The target is a histidine-containing phosphotransfer protein from Triticinae, the group that includes wheat. The sequence used here may cover just one domain.

Target sequence: MFLHEADMMLNDITSLMNLPVVDFEMVGELVHQLKACSSSVGARKVNLACVHFQQFYEGKSKERCLMALNVLRNEFYDVRDRLQTIMQVASYVPMLAFD

The binder is an antibody Fv, starting from this sequence: VH: QVQLTESGPGLVAPSQSLSITCTVSGFSVSSYAVHWVRQPPGKGLEWLVVIFSRGKTDYNSALKSRLSISKDNSKSQVFLKMNSLQTDDTAMYYCARGLSMQYWGQGTTLTVSS VL: DIELTQSPATLSVTPGDSVSLSCRASQSVYDALHWYQQKSHESPRLLIKYANQLLSGIPSRFSGSGSGTDFTLSINSVETEDFGMYFCQQNGNRPWTFGGGTKLEIK

In silico complex, binder last:
């Protein structure tokens, strides 16, 4: 749920940042949504990256927002990789319990 | 579960004002944008207005002089007001959540007739 | 305001056919073009955002393409549940606008 929705939001932010004239209100809206979602599931590093991103889009700096987007994306992928590993282990453990 | 529900007066006389409410659950209106969109009978969709999570608004340019949007975060409600109603304002009125309008209410019908 | 012109207005097909629906913008909306389905007496349903990003839960027979002013929604092997109205919508320039729609109906 979170992983899929957050991935979609990051793709949307990327699309908005690639427009010739960046609409920082729309970018801020999506970052604010992602921040809210990350708080509700305890993805602390993603949440912190959203908080830092907010400082840059309020200043309307495309360059700094692109740098912040890279940080946010990396934090999300790290969370995704850890959660996918956990889900793989959990799936394997039930199979072993059948023995 | 994300849910949006529109409610309004149903029937209104010309020249009067519309007030309709979008009541939401499963999310905070302080965290997500909400739009109003209308659809006249048998016709297409017309975007009316958005209120962003942080309170900024944008309006359909042709209707801006007659529209206003507001919200009450504590009541989980978004309000649409439209002044100077005419018969061609007869439509289904929807609220929708998210910048991409992924979640929609069922709509509420407004008929403008004497 | 950016005008979105959808064509054809009506498309009559038999289940199993593959179809393409067109949306043309009066000026570039880059990739900020989105597609909705609306069945009779239902609310619109978002299918595709940013030209080609399929939403979760939407069948893979739906796809989108295009950028700038010319966009296409494709349905590979139409199913009976696919009949209804299809709208494009842009949020690349304010105000946000919808196209007039294409009706997909059974032949």
């Amino acid at each position: 749920m979170f992983l899929h929705e957050a991935d979609m939001m990051l793709n949307d932010i990327t699309s908005l940042m690639n427009l010739p004239v960046v609409d920082f209100e729309m970018v801020g809206e999506l970052v604010h949504q992602l921040k809210a979602c990350s708080s509700s599931v305890g993805a602390r590093k993603v949440n912190l990256a959203c908080v830092h991103f907010q400082q840059f889009y309020e200043g309307k700096s495309k360059e700094r927002c692109l740098m912040a987007l890279n940080v946010l994306r990396n934090e999300f992928y790290d969370v995704r990789d850890r959660l996918q590993t956990i889900m793989q282990v959990a799936s394997y453990v039930p199979m072993l319990a059948f023995d | 579960q994300v849910q949006l529900t529109e409610s309004g007066p149903g029937l209104v006389a010309p020249s009067q004002s519309l007030s309709i409410t979008c009541t939401v659950s499963g999310f905070s209106v302080s965290s997500y944008a909400v739009h109003w969109v209308r659809q006249p009978p048998g016709k297409g969709l017309e975007w009316l207005v958005v209120i962003f999570s942080r309170g900024k608004t944008d309006y359909n340019s042709a209707l801006k002089s007659r529209l206003s949007i507001s919200k009450d975060n504590s009541k989980s409600q978004v309000f649409l007001k439209m002044n100077s109603l005419q018969t061609d304002d007869t439509a289904m009125y929807y609220c929708a959540r998210g910048l991409s309008m992924q979640y929609w209410g069922q709509g509420t019908t407004l008929t403008v007739s004497s | 305001d950016i005008e979105l012109t959808q064509s054809p207005a009506t498309l009559s097909v038999t289940p199993g056919d593959s179809v393409s629906l067109s949306c043309r913008a009066s000026q570039s909306v880059y990739d900020a073009l989105h597609w909705y389905q609306q069945k009779s007496h239902e609310s619109p349903r978002l299918l595709i955002k940013y030209a080609n990003q399929l939403l979760s839960g939407i069948p893979s027979r739906f796809s989108g393409s295009g950028s700038g002013t010319d966009f296409t929604l494709s349905i590979n092997s139409v199913e009976t549940e696919d009949f209804g109205m299809y709208f494009c919508q842009q949020n690349g320039n304010r105000p946000w606008t919808f196209g007039g729609g294409t009706k997909l109906e059974i032949k």

The site is mostly helical. It mixes acidic residues, including D12, D23, E25 and E29, with nonpolar ones such as L16, M26 and L30, and takes in a loop bearing L19, P20 and V21. Target residues have no prefix, while binder residues carry H: for the heavy chain or L: for the light chain. Numbering runs sequentially along each chain and follows no antibody scheme.

Every structure and binding outcome here is computed, and none is measured. Each mutant is built on the best design so far, called the current lead, and compared with it.

## Mutant 1: H:S100L

H:S100, in CDR-H3, only grazes D12. Can H:S100L be regarded as beneficial for engaging the target?

Yes, it is predicted to be beneficial, and this mutant becomes the current lead. Leucine also only grazes D12, and L:N91 loses its contact with M26, so the contacts do not explain the gain.

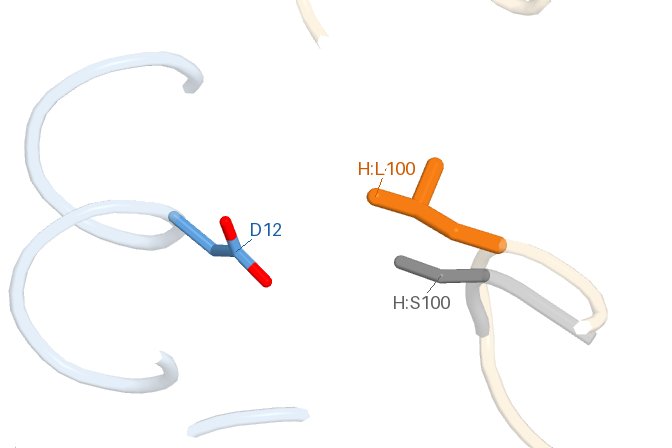
H:S100L beside D12, with the old side chain in gray, the new one in orange and the target in blue. Only one of the repeated predictions is pictured each time, with dashes for its possible hydrogen bonds; a bond that most other predictions lack is treated as absent in the text.

## Mutant 2: H:R54H

H:R54, in CDR-H2, forms a salt bridge with E25, hydrogen-bonds to its backbone and lies against G28 and H32. Does H:R54H help or hurt?

It hurts predicted binding badly, and the arginine stays. Histidine makes no lasting contact with the target. Being shorter and mostly uncharged, it probably cannot match arginine's reach or its attraction to this acidic surface.

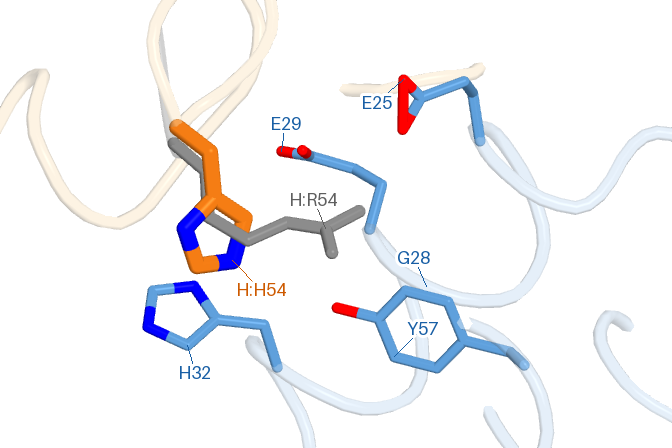
H:R54H with target residues E25, G28, E29, H32 and Y57.

## Mutant 3: H:S31A + L:Y50E

H:S31, in CDR-H1, brushes E29, H32, Q33 and A36, while L:Y50, in CDR-L2, rests on D12, S15 and L16. Would H:S31A + L:Y50E bind better or worse than the current lead?

Worse, by prediction, so neither mutation is kept. Alanine touches the target as lightly as serine did, but glutamate gives up the ring's packing and puts a negative charge near D12. L:K49 stops packing against D12 and L:Q53 loses its hydrogen bond to S15, although L:N91 regains M26. Repulsion and lost packing are the likely causes, but the mutations were not tested separately.

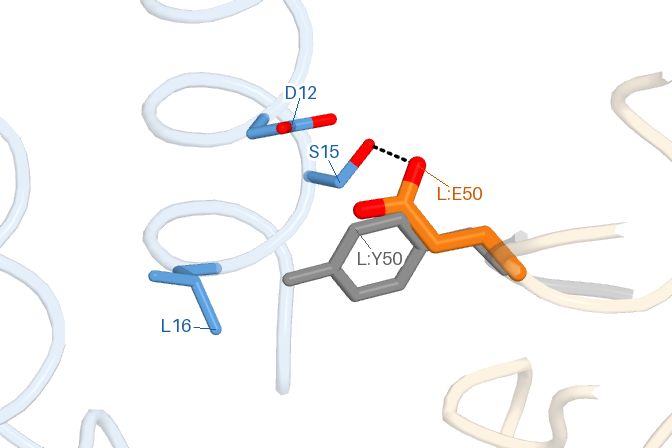
L:Y50E with target residues D12, S15 and L16.

## Mutant 4: L:Y30T + L:R94L

L:Y30, in CDR-L1, covers L19 and P20, and L:R94, in CDR-L3, forms a salt bridge with D23. Assume L:Y30T + L:R94L is introduced. Is binding predicted to drop?

Yes, it is predicted to drop steeply, and the current lead stands. The mutant cannot be placed reliably on the target, so its contacts are unknown. Leucine cannot form a salt bridge and threonine offers less surface than tyrosine; either loss could contribute.

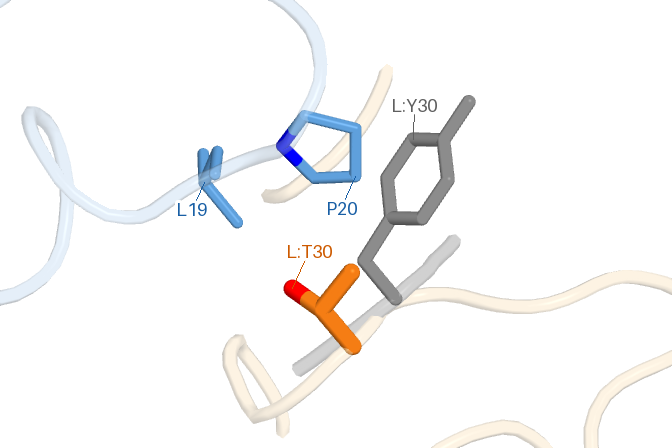
L:Y30T with target residues L19 and P20.

## Mutant 5: L:K49R

The framework residue L:K49 lies against D12 and forms a salt bridge with it. Before L:K49R goes on the order sheet, does it hurt binding?

No, it is predicted to be essentially neutral, and the current lead keeps lysine. Arginine preserves the salt bridge while shifting its packing to M8, which suggests that either positive side chain can serve D12.

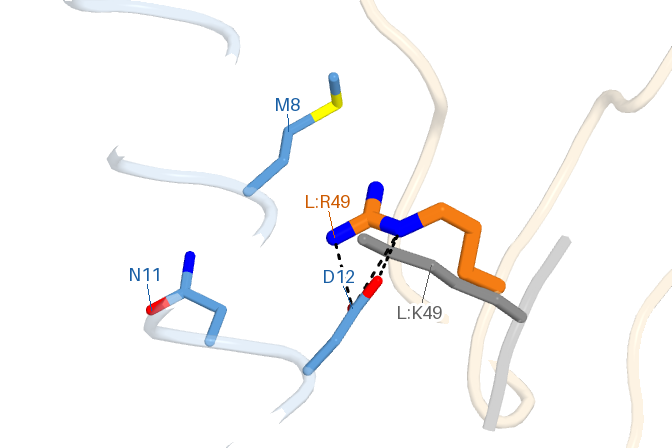
L:K49R with target residues M8, N11 and D12.

## Mutant 6: H:R54F

H:R54 reaches from CDR-H2 to pair with E25 and touch G28 and H32. Can H:R54F be regarded as beneficial?

No, it is predicted to be highly detrimental and is set aside. No dependable bound arrangement emerges. As with histidine, a ring seems a poor substitute for a long, charged side chain rich in hydrogen-bond donors.

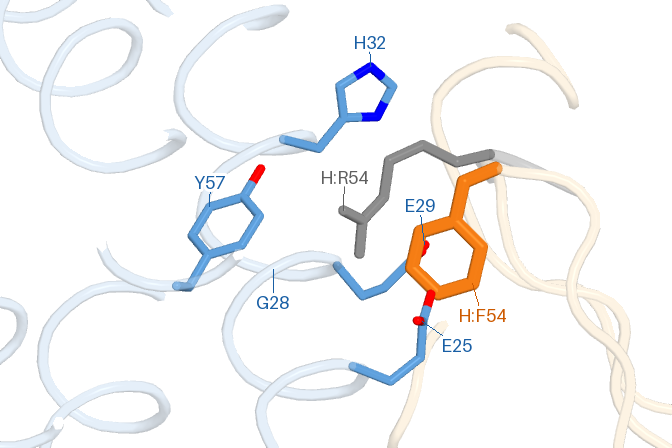
H:R54F laid onto the current lead's pose, with target residues E25, G28, E29, H32 and Y57.

## Mutant 7: L:R94Y

L:R94, in CDR-L3, is the salt-bridge partner of D23. Does L:R94Y help or hurt?

It hurts predicted binding severely, so arginine remains. Tyrosine only skims D23 and M26. The lost charge pair is the likely cause, and it may also account for the drop with L:Y30T + L:R94L.

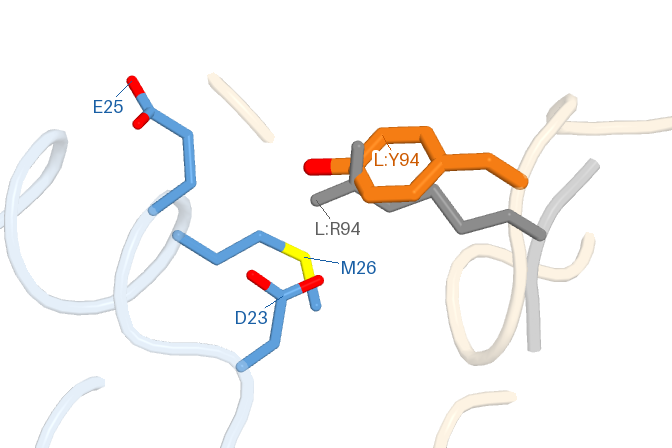
L:R94Y with target residues D23, E25 and M26.

## Mutant 8: H:S31T

H:S31, in CDR-H1, makes only glancing contact with E29, H32, Q33 and A36. Would the H:S31T mutant bind better or worse than the current lead?

It is predicted to bind better and takes over as the current lead. Threonine settles against Q33 and A36. Its extra methyl group probably fills a small gap beside the helix without sacrificing the hydroxyl.

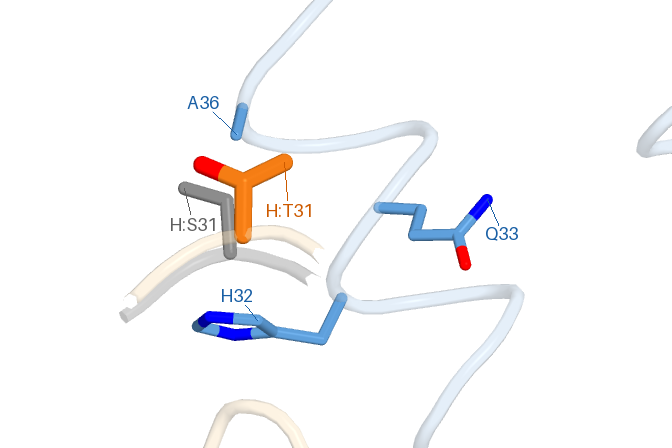
H:S31T with target residues H32, Q33 and A36.

## Mutant 9: L:Y30S

L:Y30, in CDR-L1, lies over the loop residues L19 and P20. If L:Y30S is introduced, is binding predicted to drop?

No, it is predicted to stay level, and the mutation is not carried forward. Serine still meets P20, while L:A32 takes up contact with L19. The large ring appears dispensable, perhaps because this neighbor compensates.

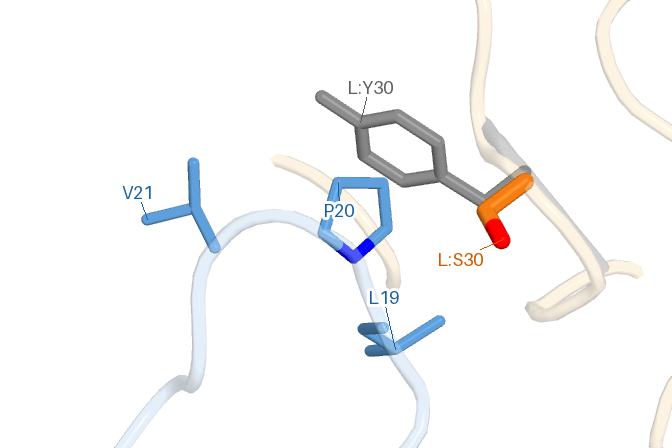
L:Y30S with target residues L19, P20 and V21.

## Mutant 10: H:R97H + H:L99Y

In CDR-H3, H:R97 has no persistent target contact, whereas H:L99 nestles against M26 and L30. Before we order H:R97H + H:L99Y, does it hurt binding?

Yes, predicted binding suffers greatly, and both mutations are dropped. Tyrosine retains M26 and L30 and adds packing and a hydrogen bond with D12; histidine finds no steady partner. H:F52 gains M26, and H:T31 loses A36. These contacts do not explain so large a fall. Tyrosine may crowd the nonpolar patch, or H:R97 may support the loop's shape, and this pair cannot distinguish the two.

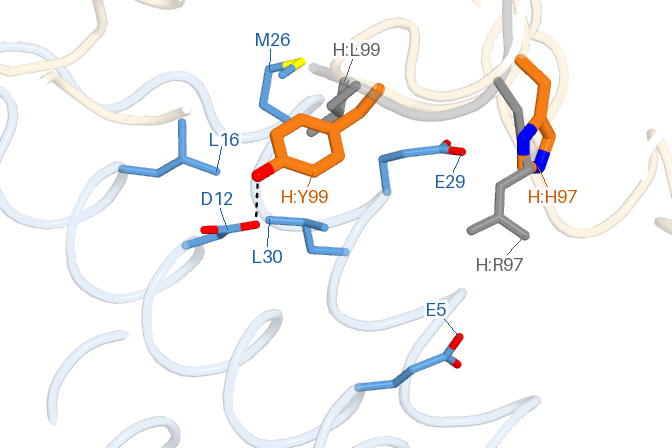
H:R97H + H:L99Y with target residues E5, D12, L16, M26, E29 and L30.

## Mutant 11: L:N91K

In the current lead, L:N91 of CDR-L3 again sits against M26. Can L:N91K be regarded as beneficial?

No, it is predicted to be inconsequential, and asparagine stays. Lysine also touches M26, suggesting that this contact depends little on charge.

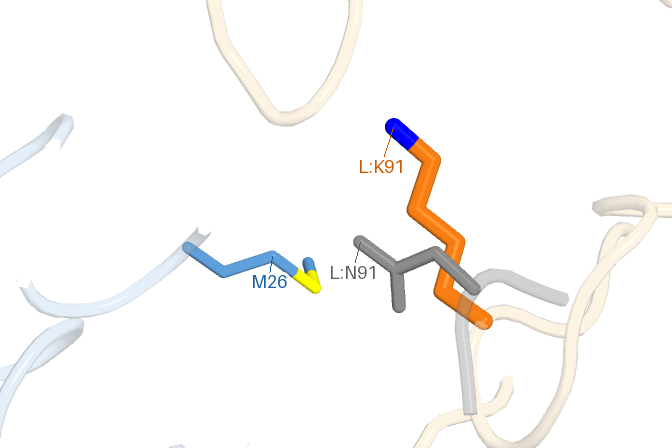
L:N91K with target residue M26.

## Mutant 12: H:L99P

H:L99, in CDR-H3, fits against M26 and L30. Does H:L99P help or hurt?

It hurts predicted binding, so leucine is retained. Proline touches M26, L30 and E29, while H:F52 gains M26 and H:T31 loses A36. Because the local packing survives, the cost may come from proline constraining the backbone and shifting the wider fit.

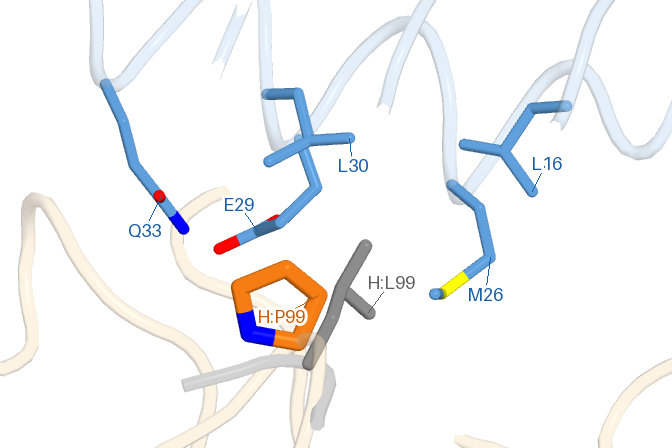
H:L99P with target residues L16, M26, E29, L30 and Q33.

## Mutant 13: H:K56Y

H:K56, in CDR-H2, lies along E25 and forms a salt bridge with it. Would H:K56Y bind better or worse than the current lead?

It is expected to bind worse and is not kept. Tyrosine still rests on E25 and H:F52 gains M26, but the salt bridge is gone. Packing alone apparently cannot replace the positive charge.

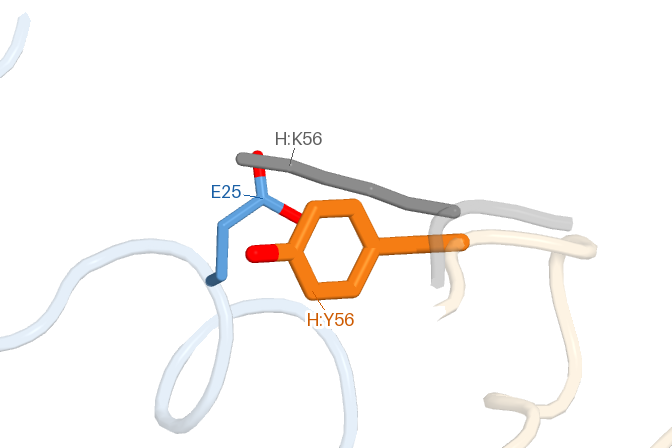
H:K56Y with target residue E25.

## Mutant 14: H:F52Y

H:F52, in CDR-H2, presses against E25 and E29. Suppose H:F52Y is introduced. Is binding predicted to drop?

No, it is predicted to hold about level, leaving the current lead unchanged. Tyrosine keeps the packing with E29 but not with E25. Either aromatic ring seems adequate here.

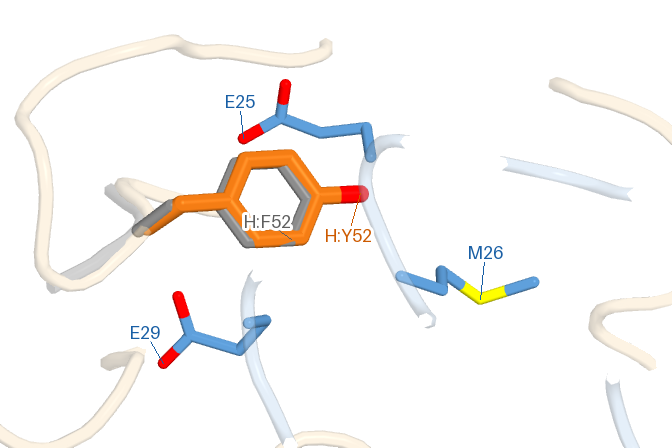
H:F52Y with target residues E25, M26 and E29.

## Mutant 15: H:F52Y + H:Q102Y

H:F52 contacts E25 and E29 from CDR-H2, and H:Q102, in CDR-H3, just reaches M8. Before H:F52Y + H:Q102Y is ordered, does it hurt binding?

No, it is predicted to help, and the double mutant becomes the current lead. H:Y52 again rests on E29, while H:Y102 packs against M8 and hydrogen-bonds to D12. E5 gains a salt bridge from H:R97 and a hydrogen bond from H:Y103. H:Y32 now meets C37, and H:A33 stops packing against E29.

Since H:F52Y alone is neutral in prediction, H:Q102Y probably drives the gain, though the two may cooperate. Tyrosine plausibly suits this spot by offering a ring to the methionine and a hydroxyl to the aspartate.

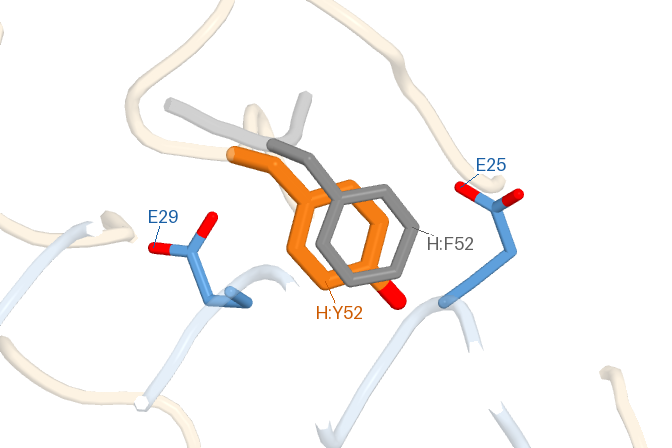
H:F52Y with target residues E25 and E29.

## Mutant 16: H:S53H + H:L100Y

H:S53, in CDR-H2, hydrogen-bonds to E29 and H32, and its backbone also bonds to E29. H:L100, in CDR-H3, grazes D12. Can H:S53H + H:L100Y be regarded as beneficial?

No, it is predicted to be detrimental, and the current lead stands. Histidine keeps the bonds to E29 and packs against E29 and H32, but loses the hydrogen bond to H32. Tyrosine lies against D12 and hydrogen-bonds to it.

Elsewhere, the H:S30 backbone bonds to H32, H:L99 gains E29 and L:Y30 gains L19. However, H:T31 loses A36, H:Y32 loses C37 and H:R54 loses H32. The added bulk may displace neighboring residues, though neither mutation can be blamed individually.

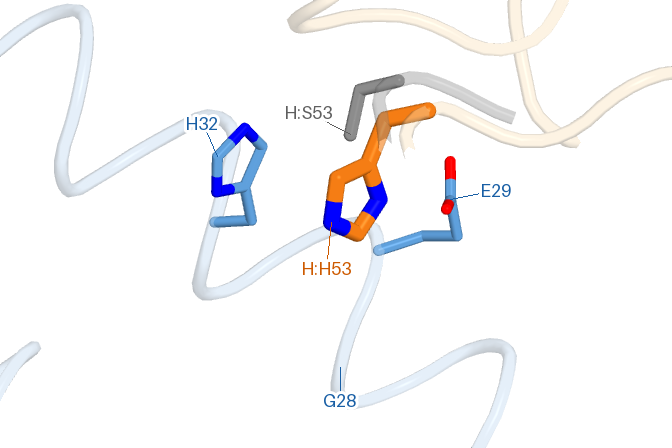
H:S53H with target residues G28, E29 and H32.

## The best design

The overall best carries H:S31T + H:F52Y + H:S100L + H:Q102Y, with the light chain unchanged. It is predicted to bind far better than the starting design, and its interface is modelled with confidence.

Final sequence: VH: QVQLTESGPGLVAPSQSLSITCTVSGFSVSTYAVHWVRQPPGKGLEWLVVIYSRGKTDYNSALKSRLSISKDNSKSQVFLKMNSLQTDDTAMYYCARGLLMYYWGQGTTLTVSS VL: DIELTQSPATLSVTPGDSVSLSCRASQSVYDALHWYQQKSHESPRLLIKYANQLLSGIPSRFSGSGSGTDFTLSINSVETEDFGMYFCQQNGNRPWTFGGGTKLEIK

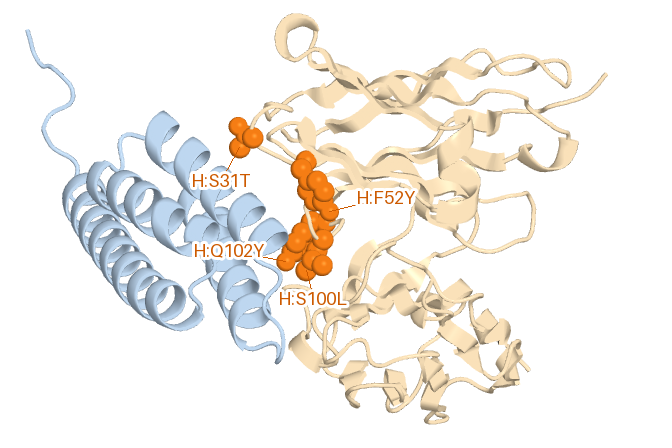
The whole final complex, with the target in pale blue, the binder in pale orange and the side chains that differ from the start as orange spheres.

## What this target wants

The predictions favor positive side chains facing the target's acids: arginine at L:94 for D23, lysine at H:56 for E25, and lysine or arginine at L:49 for D12. They strongly favor arginine at H:54 too, although its partners vary: it pairs with E25 earlier but contacts G28, H32 and Y57 in the final model. There, H:R97 pairs with E5, while H:S53 and the H:A33 backbone hydrogen-bond to E29.

For packing, the predictions favor leucine at H:99 against M26 and L30, threonine at H:31 against Q33 and A36, and probably tyrosines at H:102 and L:50 around D12. Leucine is preferred to serine at H:100 for reasons that remain unclear. L:30, L:91 and H:52 each tolerate the single mutation tried there.

They argue against replacing H:R54, H:K56 or L:R94 with rings, and against proline at H:99. Less certainly, since the evidence comes from paired mutations, they disfavor an acid near D12 and extra bulk at H:53, H:99 or H:100. Added contacts alone do not ensure better predicted binding, especially when existing ones are lost.